# Editing a helical minibinder against a Streptomyces SsgA family protein

The target was an SsgA family regulator of sporulation and cell division from Streptomyces.

Target sequence: MTVHVETVLNVPLDDGRLMPTRMGIAAELTPTPGLVVFPKLIDLFDYDDTIWHVTHVATGRMLPIDFPTDAHASAYAAAVGDLADWTSPTPTIDVPALIARADVHDGTVHQRVLDALTRKEN

The binder was a 68-residue minibinder with three helices and a C-terminal tail.

Starting sequence: SDEEIVRIAQKLSRELADIWPLFRRMTREERREVVVKILRRLVPGDEEMFKIMLRIAKDMGEGRFQFQ

Backbone model:
């Protein structure tokens, strides 16, 4: 279900600074309050809809996991609803649990996150 | 000015959100044409601001969620 949400996008200013700005967007609603689904944003007018992301509405930031369809991303968003209060702009998250659930939903975790978790365990 | 850039970006984003069901189904080239038409309407007669906003639209992106 498509909904209009207010989220945060970074607007590059003329001098190169990135200004976090509350922007109205359309996104797909998920069963978890505070999480929506949106295709990979290349720029404001260009999307790669072979890759879907779960976006944290309060911050405008995507969870760093690539999903092959909007249905996969939505199912993942439902599955992780209990790992944090996603309506909070500063949620406390069980990150290993979040990452571990991605595989079950055909999510590909961004390599930088996997590398960071490996370094912390060692 | 920074304020004008932000205001125009907010208007552009809202207009694209209003047409999202159609916009999403467009080809990449069709989407670009729509953005150009919207920007021409939002900044009529100001070629410098039009060029700035078109560049900004191409550079806007989502951030990654920070853990911790």
């Amino acid at each position: 279900m498509t909904v209009h949400v207010e989220t945060v996008l970074n607007v590059p200013l003329d001098d190169g600074r990135l200004m976090p700005t509350r922007m109205g967007i359309a996104a797909e609603l998920t069963p978890t309050p505070g999480l929506v689904v949106f295709p990979k944003l290349i720029d404001l007018f260009d999307y790669d809809d072979t890759i879907w992301h779960v976006t944290h509405v309060a911050t405008g930031r995507m969870l760093p996991i690539d999903f092959p369809t909007d249905a996969h991303a939505s199912a993942y968003a439902a599955a992780v609803g209990d790992l944090a209060d996603w309506t909070s702009p500063t949620p406390t998250i069980d990150v290993p649990a979040l990452i571990a659930r991605a595989d079950v939903h055909d999510g590909t975790v961004h390599q930088r996150v996997l590398d960071a978790l490996t370094r912390k365990e060692n | 000015s920074d304020e004008e850039i932000v205001r125009i970006a907010q208007k552009l984003s809202r207009e694209l959100a209003d047409i999202w069901p159609l916009f999403r189904r467009m080809t990449r080239e069709e989407r670009r044409e729509v953005v150009v038409k919207i920007l021409r309407r939002l900044v009529p007669g100001d070629e410098e601001m039009f060029k700035i906003m078109l560049r900004i639209a191409k550079d806007m992106g989502e951030g990654r969620f920070q853990f911790q």

The site lay mostly on the target's strands and the loops between them. It included nonpolar side chains such as V11, P12, M23, L44 and F45, and acidic ones such as D14, D43 and D46. All structures and binding effects described here were predicted by computation, and none was measured in a laboratory.

Each variant was built on the best design so far, called the incumbent, and compared with it. Edits were carried forward only when the variant ranked higher. Edited positions always belong to the binder.

## D2G/A9G

Both edits fell in helix 1. D2 had rested against the target's L13 and formed a salt bridge with its R17, while A9 had touched the target's V11.

The variant ranked far lower, and no reliable binding pose emerged. Glycine has no side chain to make those contacts and tends to destabilize helices, so two glycines may have loosened helix 1. Their separate effects were not resolved.

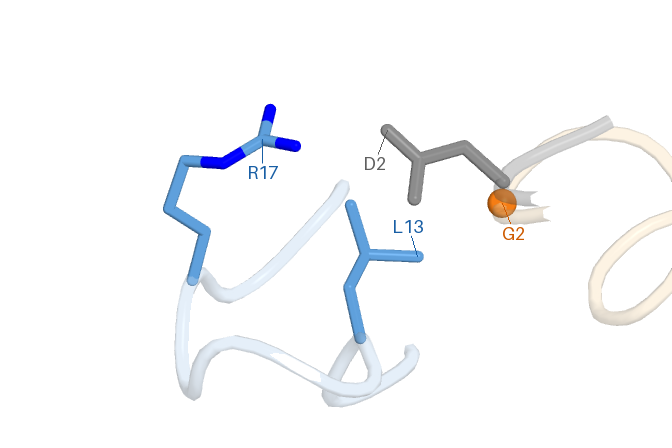
D2G near the target's L13 and R17, with the variant laid onto the earlier pose, the old side chain in gray, the new residue in orange and target residues in blue. The close-ups each come from a single predicted structure, whose polar contacts are dashed; some don't hold up in repeat predictions, and the text doesn't count them.

## A9V/F23I

Before these edits, A9 lay against the target's V11, and F23, late in helix 1, lay against the target's F45 and Y47.

Predicted affinity was lower. V9 reached the target's M23 as well as V11, but I23 lost F45 and only grazed Y47. The loss of aromatic packing could explain the drop, as could crowding by a branched side chain at position 9.

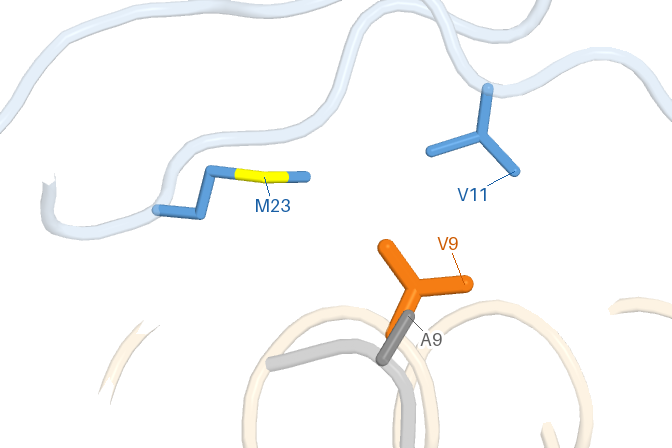
A9V with the target's V11 and M23.

## Q10N/F65Y

Q10, in helix 1, had touched the target's T21 and hydrogen-bonded to the backbone of its R22. F65, in the tail, had leaned on the target's R61.

This pair ranked lower. The shorter N10 bonded to T21 in place of the R22 backbone. Y65 settled among the target's H56, R61, L63, P91 and I93 and made a backbone bond with M62. Meanwhile, the binder's A9 and A17 gave up contacts. The tail's gains may not have repaid a poorer fit along helix 1, though neither edit was tested alone.

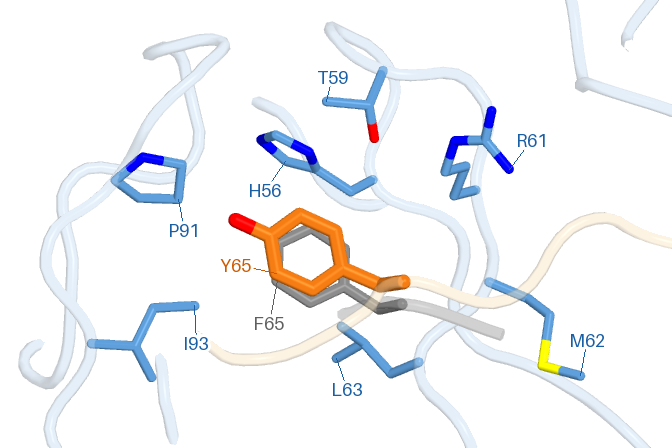
F65Y with the target's H56, T59, R61, M62, L63, P91 and I93.

## E62Y

E62, in the loop after helix 3, had only brushed the target's L41.

Predicted affinity was essentially unchanged, and the edit was not kept. Y62 made similarly faint contact with the target's D43. Neither side chain engaged much surface, which probably explained why exchanging a charge for a ring mattered so little.

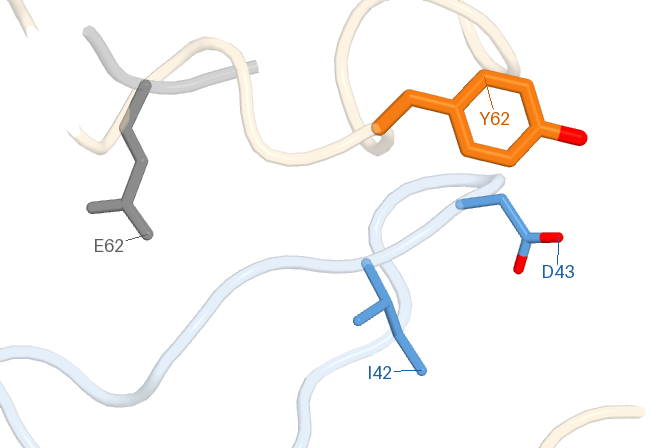
E62Y near the target's I42 and D43, with the old binder laid onto the new pose.

## R28F/G63A

R28, in helix 2, had formed a salt bridge with the target's D46. G63, in the tail, had scarcely reached the target's M62.

The variant ranked below the incumbent. F28 lay against the target's F45 and D46, and A63 gained packing and a backbone hydrogen bond with its N10. A phenyl ring cannot complement a carboxylate's charge, so the missing salt bridge was a plausible cause. Restricting the flexible glycine could also have contributed.

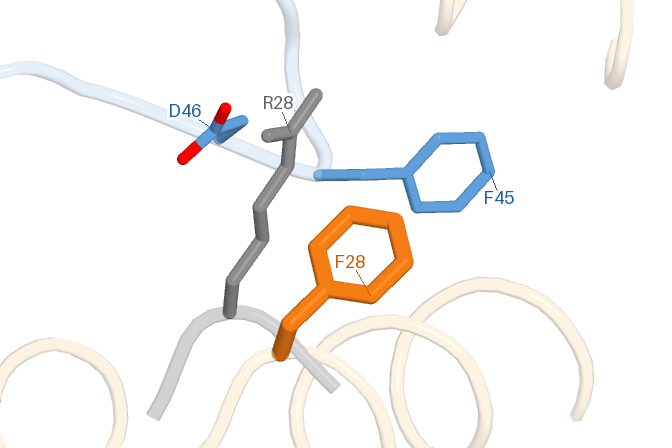
R28F with the target's F45 and D46.

## A17P/I52V

A17, in helix 1, had touched the target's I25 and A26, and its backbone had hydrogen-bonded to the target's H4. I52, in helix 3, had rested on the target's D14.

Predicted affinity fell sharply, and the binder could not be placed with confidence. Proline lacks the amide hydrogen that a helix needs and may have distorted helix 1 where it met the target. It was the likelier cause, but the shortening at position 52 could not be ruled out.

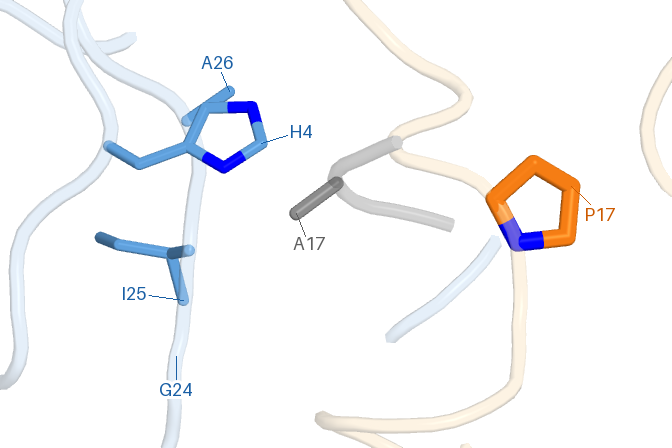
A17P near the target's H4, G24, I25 and A26, with the variant laid onto the earlier pose.

## A9G/R32F

A9 had contacted the target's V11, whereas R32, in helix 2, had no consistent partner on the target.

The result was a lower rank. G9 lost V11 and only skimmed the target's M23 and L44, while F32 stayed out of the interface. Removing alanine's methyl group probably cost packing and helix stability, although an exposed phenylalanine may have carried its own penalty.

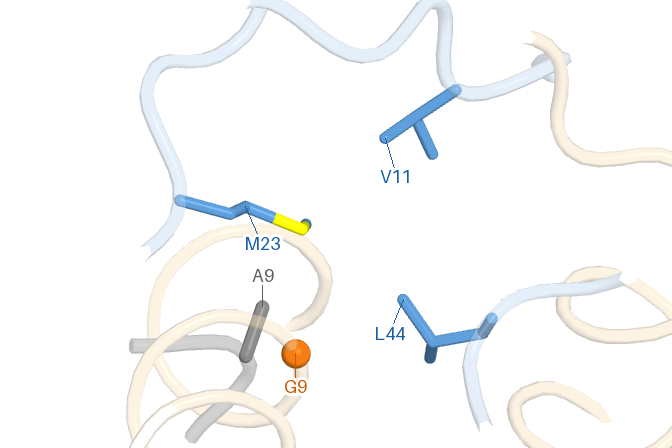
A9G with the target's V11, M23 and L44.

## R31A

R31, in helix 2, had paired with the target's D46 through a salt bridge and lain against its Y47.

With this edit alone, predicted affinity was lower. A31 touched the target's F45 but kept neither original contact, and the binder's R24 switched its salt bridge from the target's E28 to D49. Arginine seemed to suit position 31 because it offered both charge for the aspartate and length to reach the tyrosine.

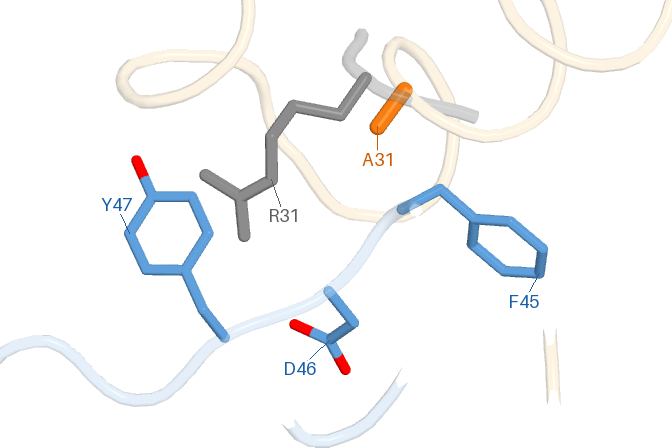
R31A with the target's F45, D46 and Y47.

## M60A

M60, just beyond helix 3, had nestled against the target's L9, V11 and M23.

The variant ranked about level with the incumbent, which stayed. The pose shifted, bringing A60 to the target's D43, the binder's F65 to P12 and its F67 to L9. The tail's phenylalanines may have made up for the methionine, suggesting that this end of the binder could sit in more than one way.

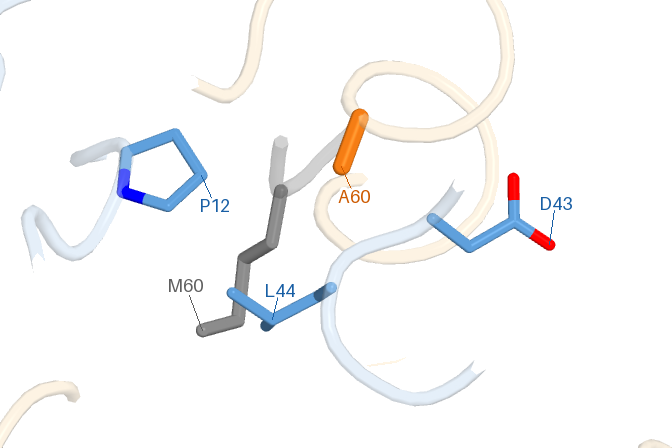
M60A near the target's P12, D43 and L44, with the old binder laid onto the new pose.

## K58F

K58, near the end of helix 3, had touched the target's D43 without forming a salt bridge.

This variant ranked higher and became the incumbent. F58 lay against the target's D46 in a shifted pose, where the binder's S13 met F45, its I56 met L44 and its A17 packed against H4. The binder's A57 and D59 lost their packing with L44 and P12, respectively. The lysine's charge had apparently contributed little, and the ring may have helped seat the binder around the target's L44–F45 loop.

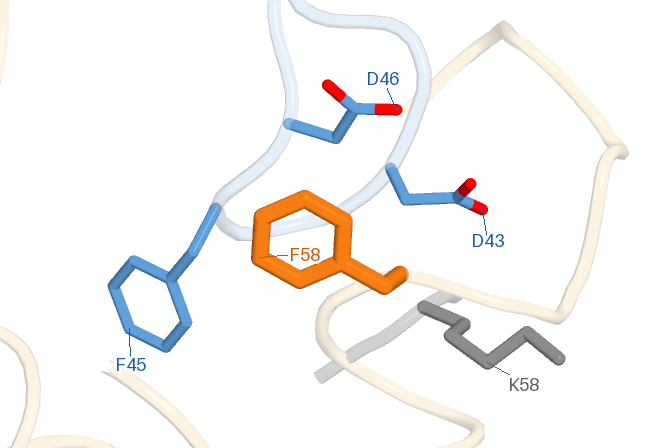
K58F with the target's D43, F45 and D46.

## A9L

In the new incumbent, A9 sat against the target's V11 and M23.

Predicted affinity was much lower. L9 touched V11 and the target's L44, but the binder's D2 came away from L13 and its I56 from L44. Leucine matched the nonpolar surroundings chemically, yet was probably too large and displaced neighboring contacts.

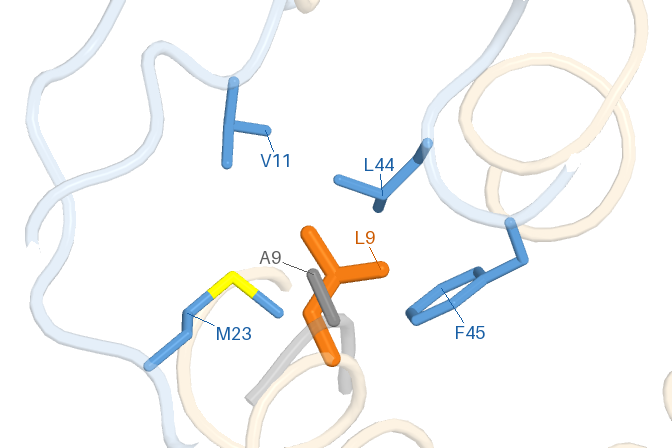
A9L with the target's V11, M23, L44 and F45.

## L12V/F65L

L12, in helix 1, had touched the target's F45. F65 by now lay across the target's P12, I42, D43 and L44.

The pair raised predicted affinity, and both edits joined K58F in the incumbent. V12 kept F45. L65 packed with the target's P12, L41, D43 and L44 and made a backbone-to-backbone bond with its N10. The binder's A57 and E62 gained similar bonds with L44 and I42. Smaller nonpolar side chains may have let the backbones approach more closely, but the benefit could not be assigned to either edit.

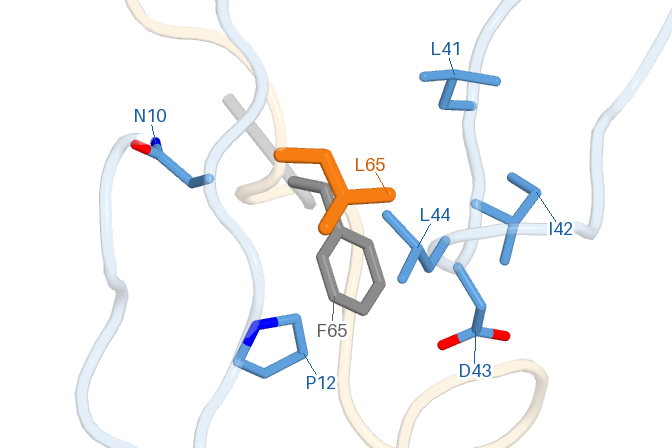
F65L with the target's N10, P12, L41, I42, D43 and L44.

## A9L

The same edit was made on the updated incumbent, where A9 touched the target's V11.

It again ranked far lower. L9 reached the target's V11, M23 and L44, but the pose shifted, separating the binder's I5 from L13, Q10 from M23 and S13 from F45. The added contacts at position 9 appeared to come at the expense of the surrounding helix.

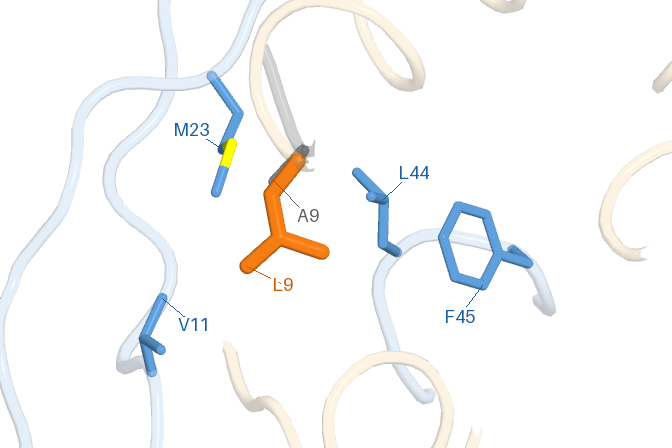
A9L among the target's V11, M23, L44 and F45.

## Q68N

Q68, the binder's last residue, had touched the target's M62, P64 and R112. It had hydrogen-bonded to H110 and R112 and, through its backbone, to R61.

The ranking hardly moved, and glutamine was retained. N68 kept the bonds to R61 and R112 but lost the rest. Contacts at a mobile chain end may have been worth little, or gains by the binder's W20 and R24 may have offset them.

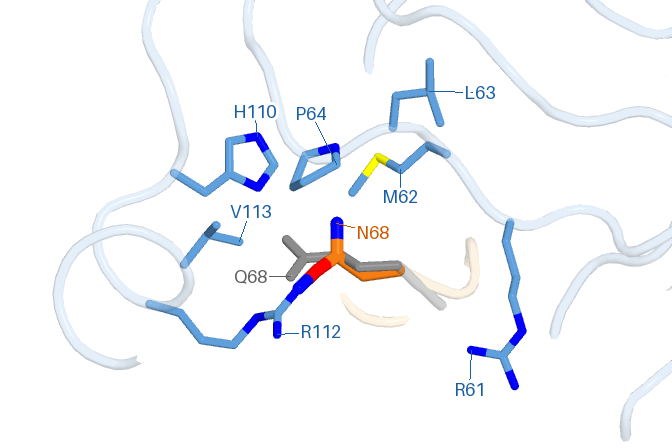
Q68N with the target's R61, M62, L63, P64, H110, R112 and V113.

## A17V

A17 lay against the target's H4, I25 and A26, with a backbone hydrogen bond to H4.

Predicted affinity was higher, and A17V was carried forward. V17 kept the same packing partners without the hydrogen bond. The binder's W20 gained the target's F38 and its I56 engaged L44, while A57, E62 and G63 lost backbone bonds. Valine probably filled this spot more fully than alanine while preserving the helical backbone that proline would disrupt.

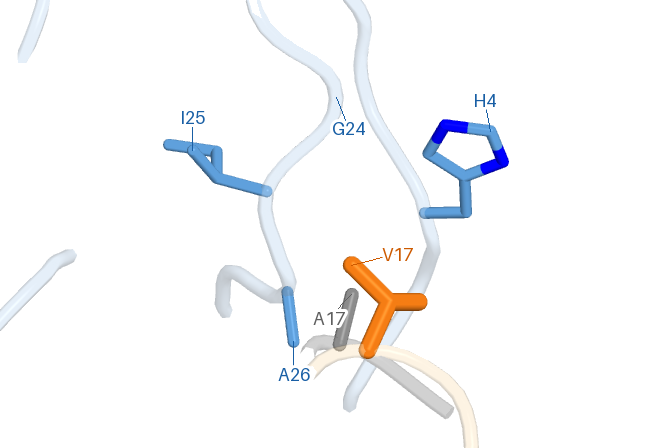
A17V with the target's H4, G24, I25 and A26.

## A9L

With valine now at position 17, A9 still rested on the target's V11.

Leucine once more gave a large drop in predicted affinity. It contacted the target's V11, M23 and F45, while the binder's I5 lost L13, Q10 lost M23 and V17 lost A26. A similar penalty on three backgrounds strongly suggested a size limit at position 9.

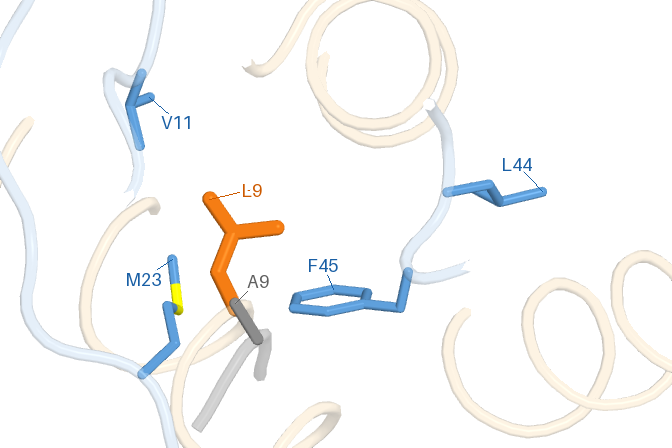
A9L beside the target's V11, M23, L44 and F45.

## M60K

In this incumbent, M60 touched the target's P12, and its backbone hydrogen-bonded to the target's D43.

The variant ranked lower and was set aside. K60 kept P12 and formed a salt bridge with the target's D14, but the D43 bond disappeared, as did the binder's A9 contact with V11 and W20 contact with F38. Alanine had been tolerated here in an earlier design, so the cost more likely came from lysine drawing the loop toward D14 than from losing methionine.

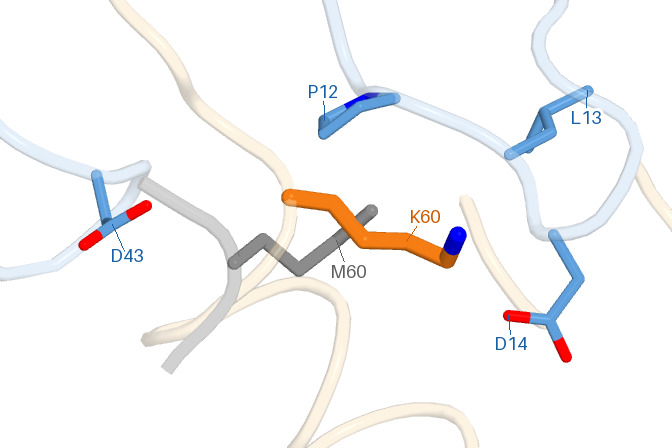
M60K with the target's P12, L13, D14 and D43.

## The resulting design

The best design carried L12V/A17V/K58F/F65L. It ranked far higher than the start, and its interface was predicted with confidence.

Final sequence: SDEEIVRIAQKVSRELVDIWPLFRRMTREERREVVVKILRRLVPGDEEMFKIMLRIAFDMGEGRLQFQ

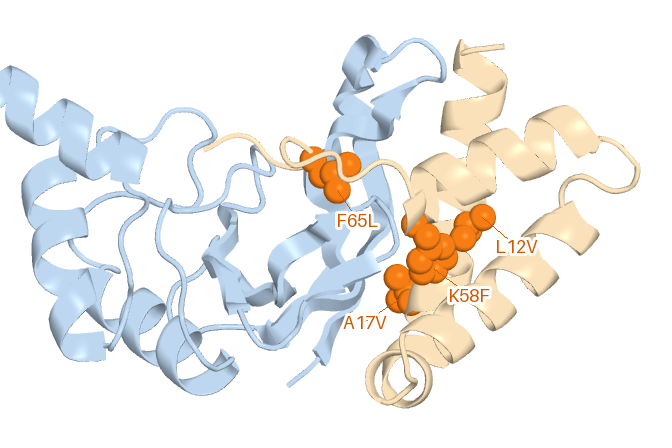
The final complex, with the target in pale blue, the binder in pale orange and the side chains that differ from the start as orange spheres.

## What this target wants from a binder

The predictions favored an intact helix 1 with closely sized nonpolar side chains. Position 9 did best as alanine against the target's V11, and position 17 as valine against H4, I25 and A26. The binder's Q10 and S13 bonded to the target's backbone, while W20 and F23 supplied aromatic packing around Y47, though none of these four was edited alone.

At the target's D46, the predictions favored arginine at position 31 and, less certainly, at 28. Phenylalanine was preferred to lysine at position 58, beside the target's F45 and D46. Valine at 12, against F45, and leucine at 65, against P12, L41 and L44, were favored as a pair. Positions 62 and 68 tolerated the edits tried.

The predictions argued most firmly against leucine at position 9, and also against lysine at 60. Every variant that put glycine or proline into helix 1 ranked lower, though each carried a second edit. New contacts at an edited residue were a poor guide to predicted affinity unless the fit of the rest of the binder was also considered.